User: An arginine on a target helix sits between a phenylalanine pair and a glutamate from my starting minibinder. The target is a lytic transglycosylase domain-containing protein from Gammaproteobacteria.

Target sequence: MFDVAPYIECINDVHSTTLQSVIRNESGGNPLAINVNIIKGKPRPKYRQPKSRKQAIALAKRYIALGHSVDLGLTQVNSRNLPHYRVSIADMFDPCTNIKVGSTILYEAYQRALKVDSDKQSALLKALSIYNTGNMRYGFKNGYVRKYTHGKRNYHKTSHSINYAQTTIDIGDLYDTP

Starting binder: NAAIDFLMELANDPEFLREFLEQLGDGDEGFDELERLFDSAKPQLTPEEQRKVREMFERARRLRERLRRR

A model of the two together, with the target as the first chain:
Amino acid sequence: MFDVAPYIECINDVHSTTLQSVIRNESGGNPLAINVNIIKGKPRPKYRQPKSRKQAIALAKRYIALGHSVDLGLTQVNSRNLPHYRVSIADMFDPCTNIKVGSTILYEAYQRALKVDSDKQSALLKALSIYNTGNMRYGFKNGYVRKYTHGKRNYHKTSHSINYAQTTIDIGDLYDTP
Amino acid sequence: NAAIDFLMELANDPEFLREFLEQLGDGDEGFDELERLFDSAKPQLTPEEQRKVREMFERARRLRERLRRR
């Protein structure tokens, strides 16, 4: 399975264990992962997963040219985000750059969630919902957030919860600020 | 314009064309989609660009025959 440890310097402002969970849930650790999003009223795209970076770039460009958005690489960054972060499709298949962009998106979602929820754990769950859907609630309804809270079977009466230390967003390298 | 950029990259870069065709595989549907993309993009292409894309389609047909699995 993919290990974020060599890429800690690529992570922006989120805890490495949180990002490891995002990578596992989004791509299974595949740096070449592509998901082509459906266009309403058009057939579901059928394609093979790429076996090289060059194939991944070609597949992504094909479906973007056809009008689809695509989710790219380790953290499944959506192609519509690329202009805002000033990165290319090819950049998303570089593990470090993908992690940088994906962690930045999640951190920004966490800051938005904190504006309405001061509980750090609850805000992180809302941030994950935003990460998946753009909406603080829809990721709870579609089962996405449960991937982070119900990775283990509920064999006991107690409800599942995310381990706080593993899901706390860390504002790393910000020592220089109060 | 992502469609124009994609068509021109295929037309100008033989390695990219080969990678695209290898990802596409043996099916005709992807190639038909590419032809429809060209048809819809034509009004926005110069005559020179249109000629380059047509030459790319000729190269693509020859490469697809070499890449077929039988």

How do they fit together?

Expert: Every structure and effect here is a prediction, with no binding measurements behind it. That arginine, target R62, packs against binder F6 and F20 and forms a salt bridge with E33. Target K54 and K61 pair with binder E15 and E9. Each candidate is compared with the template, the best design so far.

User: What about A2D with E19H? Binder A2, in helix 1, touches target I64, and E19, in helix 2, touches K54.

Expert: The pair is predicted to be deleterious. No reliable pose emerges. Aspartate may suit the nonpolar I64 poorly, but either substitution could be responsible.

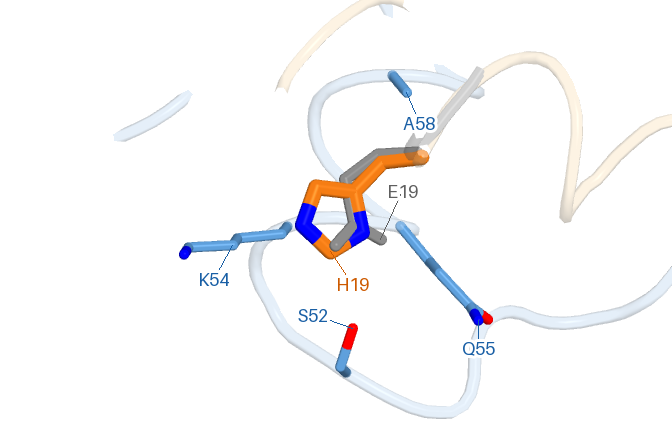
E19H overlaid on the earlier pose near target K54 and Q55, with the old side chain gray, the new one orange and target residues blue. Dashes in these pictures mark polar contacts in a single prediction; some don't hold up in repeat predictions, and the text doesn't count them.

User: And G25Q? This binder loop glycine only grazes target R48.

Expert: By the model, this candidate is far more likely to bind, and it becomes the template. Q25 packs against R48, and binder D28 gains a salt bridge with target R62. Replacing flexible glycine may help settle the loop.

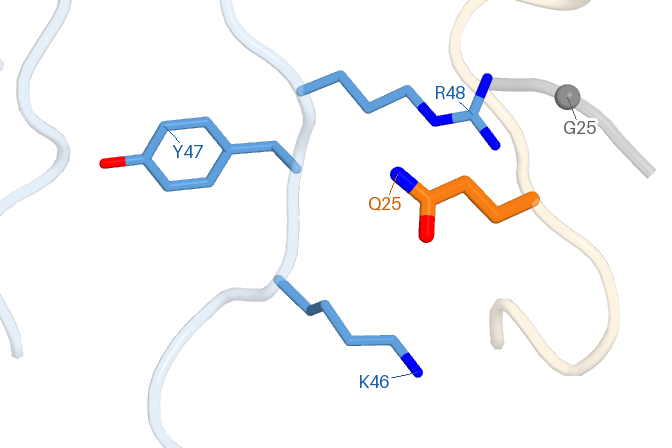
G25Q beside target Y47 and R48.

User: What does Q23D do? Binder Q23, in helix 2, now hydrogen-bonds to the backbone of target Q55 and touches L59.

Expert: It is predicted to be strongly deleterious. The pose becomes uncertain, perhaps because aspartate is shorter and cannot donate a side-chain hydrogen bond.

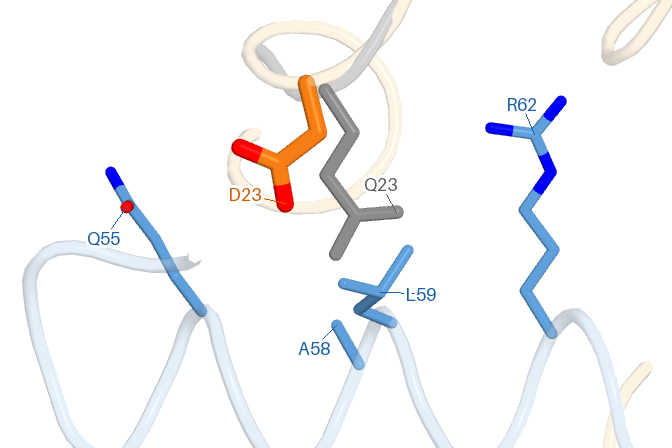
Q23D overlaid on the earlier pose near target Q55 and L59.

User: And Q23G, at the same spot?

Expert: The model makes it much less likely to bind. Glycine keeps no stable target contact, suggesting that this position needs a side chain with reach.

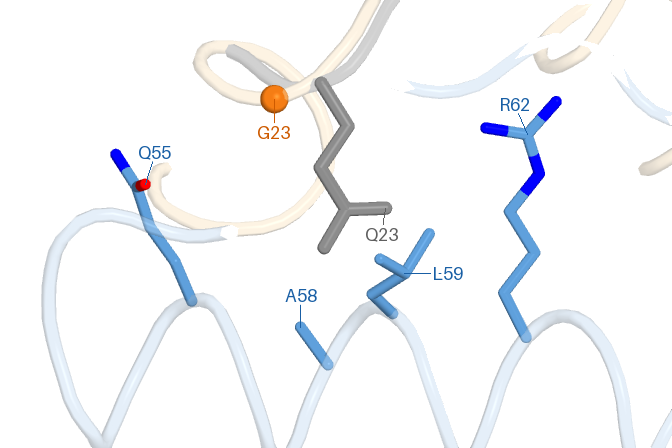
Q23G near target Q55 and L59.

User: How about F6W? Binder F6, in helix 1, rests on target K61, R62 and A65.

Expert: A strongly deleterious effect is predicted. No dependable pose forms; the larger ring may not fit the space phenylalanine fills.

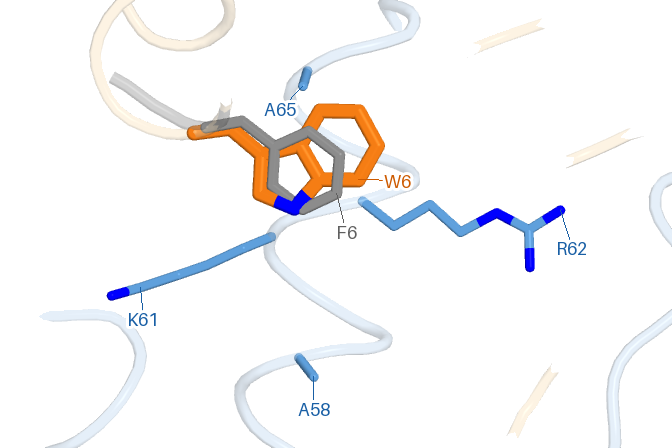
F6W near target K61, R62 and A65.

User: What about Q25D with L34Y? Binder Q25 touches target R48, while L34, in helix 3, has no lasting target contact.

Expert: Together they are predicted to be neutral, so the template stays. Y34 hydrogen-bonds to target R62 and packs against it and L66. However, D25 leaves R48, and the E19–K54 contact and E33–R62 salt bridge disappear. Gains and losses may cancel.

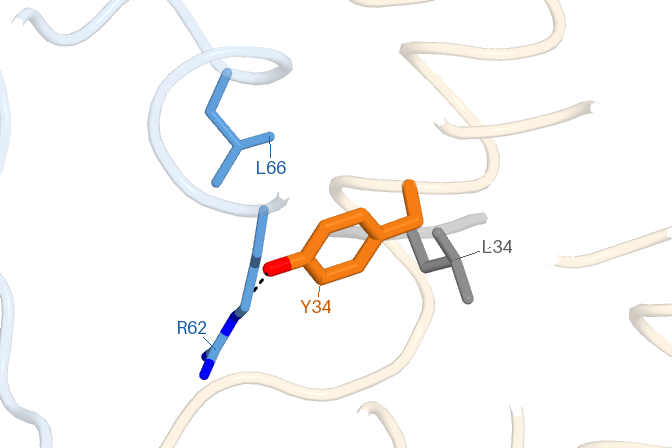
L34Y beside target R62 and L66.

User: And E19Y with G30M? Binder E19 touches target K54, and G30, in helix 3, brushes R62.

Expert: This candidate is far less likely to bind, by the model. Its placement is unreliable, and either added bulk could be crowding the interface.

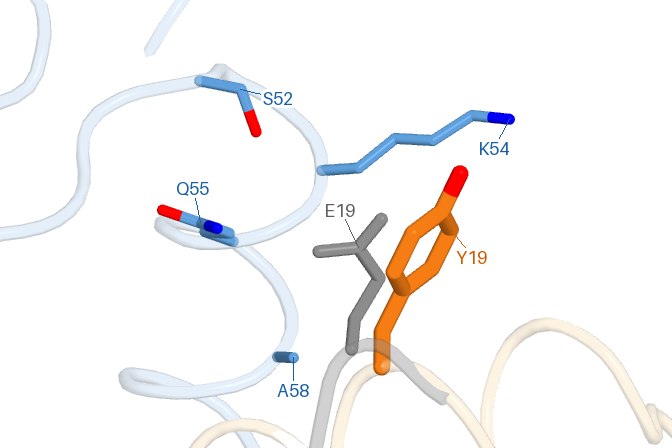
E19Y near target K54 and Q55.

User: What if E19A replaces that glutamate against target K54?

Expert: It is predicted to be beneficial and joins the template. A19 packs against target K54 and Q55. Binder F16 gains contact with I57, while E22 hydrogen-bonds to Q55 and Q23 to the R48 backbone. Small, helix-favoring alanine may let helix 2 seat better, consistent with the losses in both candidates carrying rings here.

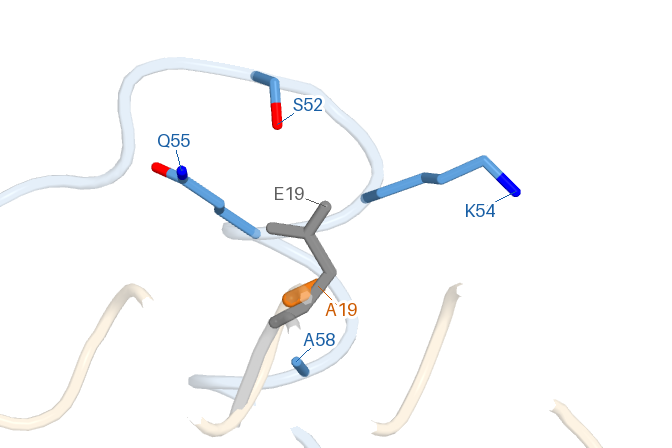
E19A near target K54, Q55 and A58.

User: And K42A? Binder K42, in helix 3, makes no consistent target contact.

Expert: The prediction is strongly deleterious. A42 makes no consistent contact either, so the interface does not explain this result.

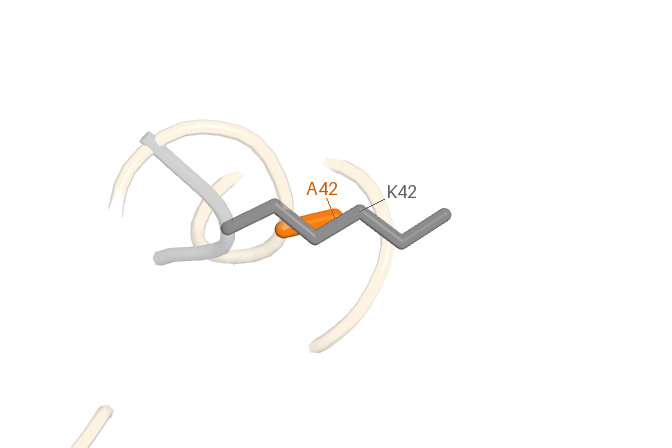
K42A, with no target residue close enough to draw.

User: What about E15A with Q23Y? Binder E15, in helix 2, forms a salt bridge with target K54. Q23 bonds to the R48 backbone and touches P50 and Q55.

Expert: By the model, the candidate is less likely to bind. Y23 hydrogen-bonds with the R48 backbone and packs against R48, Q55 and L59, while binder F20 gains A58. But A15 only skims K54, and the F16–K61, E22–Q55 and E33–L66 contacts vanish. The missing salt bridge may contribute, though neither substitution is isolated.

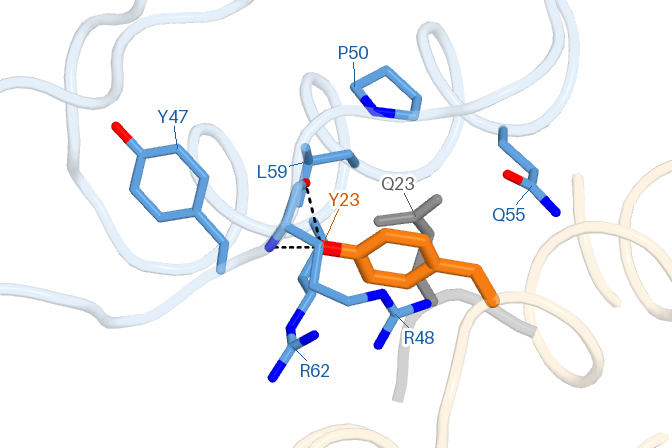
Q23Y near target R48, Q55 and L59.

User: And Q23Y with K42A, pairing that interface position with the lysine away from the target?

Expert: This combination is predicted to be deleterious, though less so than K42A alone. Y23 and F20 make the same new contacts, A42 stays clear, and E22–Q55 and E33–L66 are lost. Tyrosine may partly offset the cost of K42A.

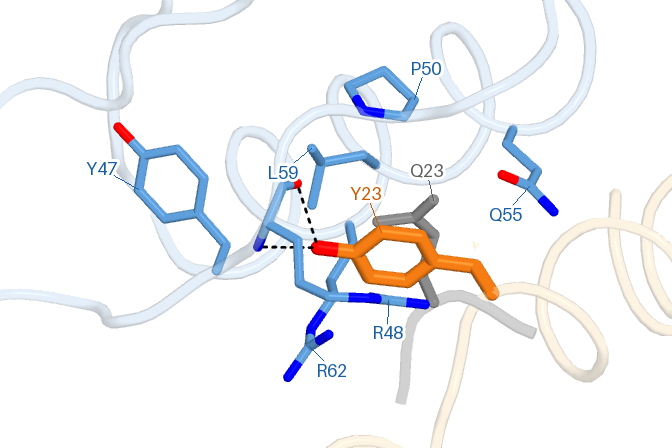
Q23Y beside target R48, P50 and L59.

User: What does E33K do? Binder E33, in helix 3, pairs with target R62 and touches L66.

Expert: The model finds it much less likely to bind. No convincing pose remains, probably because a positive charge now faces the arginine.

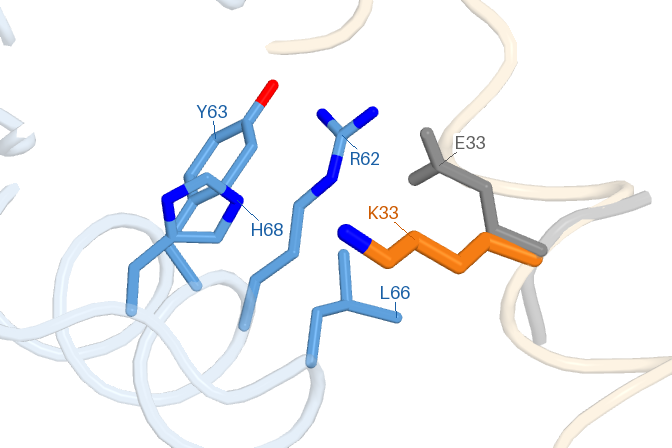
E33K overlaid on the earlier pose near target R62 and L66.

User: And L37M? Binder L37, also in helix 3, lightly touches target A65 and L66.

Expert: It is predicted to be neutral and is not kept. M37 packs against both, so extra nonpolar contact at this edge seems to add little.

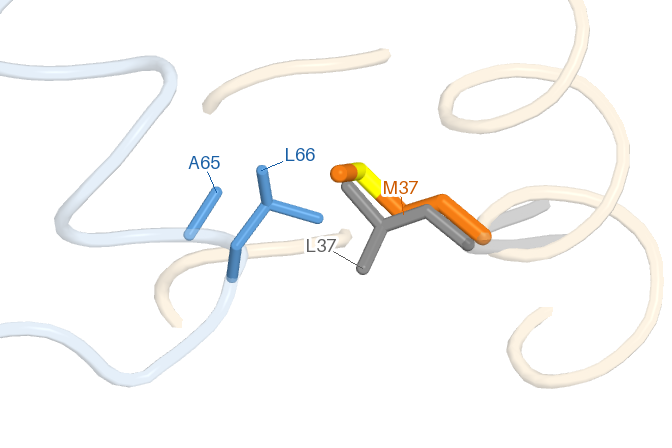
L37M beside target A65 and L66.

User: How about E9S with Q23R? Binder E9, in helix 1, forms a salt bridge with target K61, and Q23 meets R48, P50 and Q55.

Expert: These are predicted to be strongly deleterious together. The pose is unresolved. Serine cannot form the salt bridge and arginine brings positive charge near R48; either could matter.

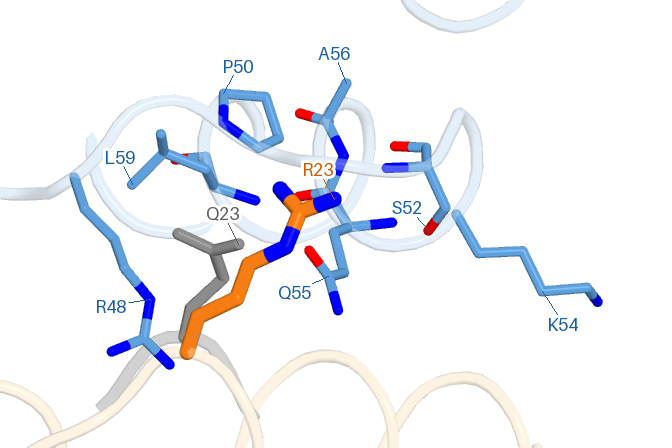
Q23R overlaid on the earlier pose near target R48, P50 and Q55.

User: And F16V with Q23Y? Binder F16, in helix 2, lies against target I57, A58 and K61, while Q23 still bonds to the R48 backbone.

Expert: The candidate is more likely to bind, by the model, and both substitutions enter the template. V16 packs against K54 and A58, and Y23 again engages R48, Q55 and L59. Binder D5 gains a salt bridge with K61 and F6 reaches A58, although E22–Q55 is lost. Smaller valine may make room for helix 1, but the credit belongs to the pair.

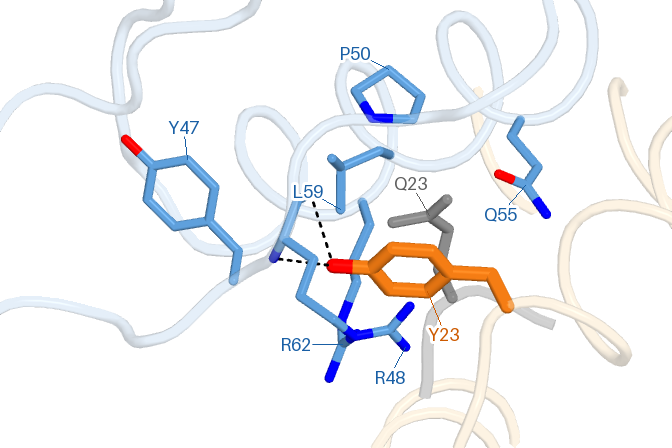
Q23Y among target R48, Q55 and L59.

User: What about D13P? Binder D13, in the loop before helix 2, forms a salt bridge with target K54.

Expert: It is predicted to be strongly deleterious. No trustworthy pose appears. Proline removes the charge and constrains the backbone, and either could disturb the fit.

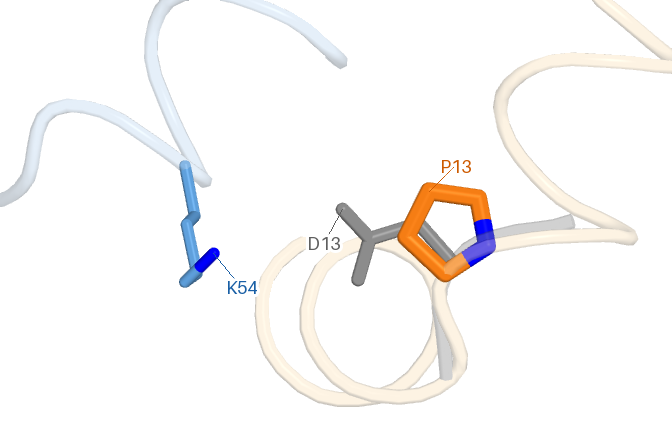
D13P overlaid on the earlier pose near target K54.

User: Which design comes out best, and what does this target want?

Expert: The best carries F16V, E19A, Q23Y and G25Q. By the model, it is far more likely to bind than the start, with a confidently placed interface.

Final binder: NAAIDFLMELANDPEVLRAFLEYLQDGDEGFDELERLFDSAKPQLTPEEQRKVREMFERARRLRERLRRR

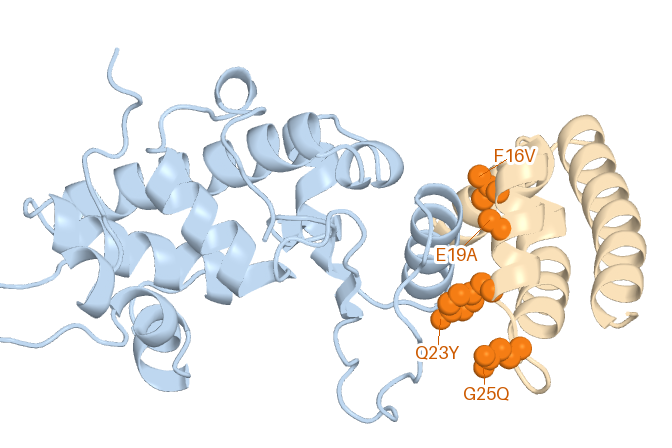
The final complex, with the target pale blue, the binder pale orange and side chains that differ from the start as orange spheres.

The predictions favor acidic binder residues facing the target's positive charges: D5 and E9 at K61, D13 at K54, and D28 and E33 at R62. Between them, F6 and F20 cover A58 and the long side chain of R62. They favor alanine at binder position 19, valine at 16 together with tyrosine at 23, and glutamine at 25, with the last two meeting target R48.

They disfavor tryptophan at binder position 6, proline at 13, aspartate or glycine at 23, and lysine at 33. Rings at 19 and arginine at 23 are suspect, though seen only in paired substitutions. Binder K42 is also best retained, despite lying outside the interface.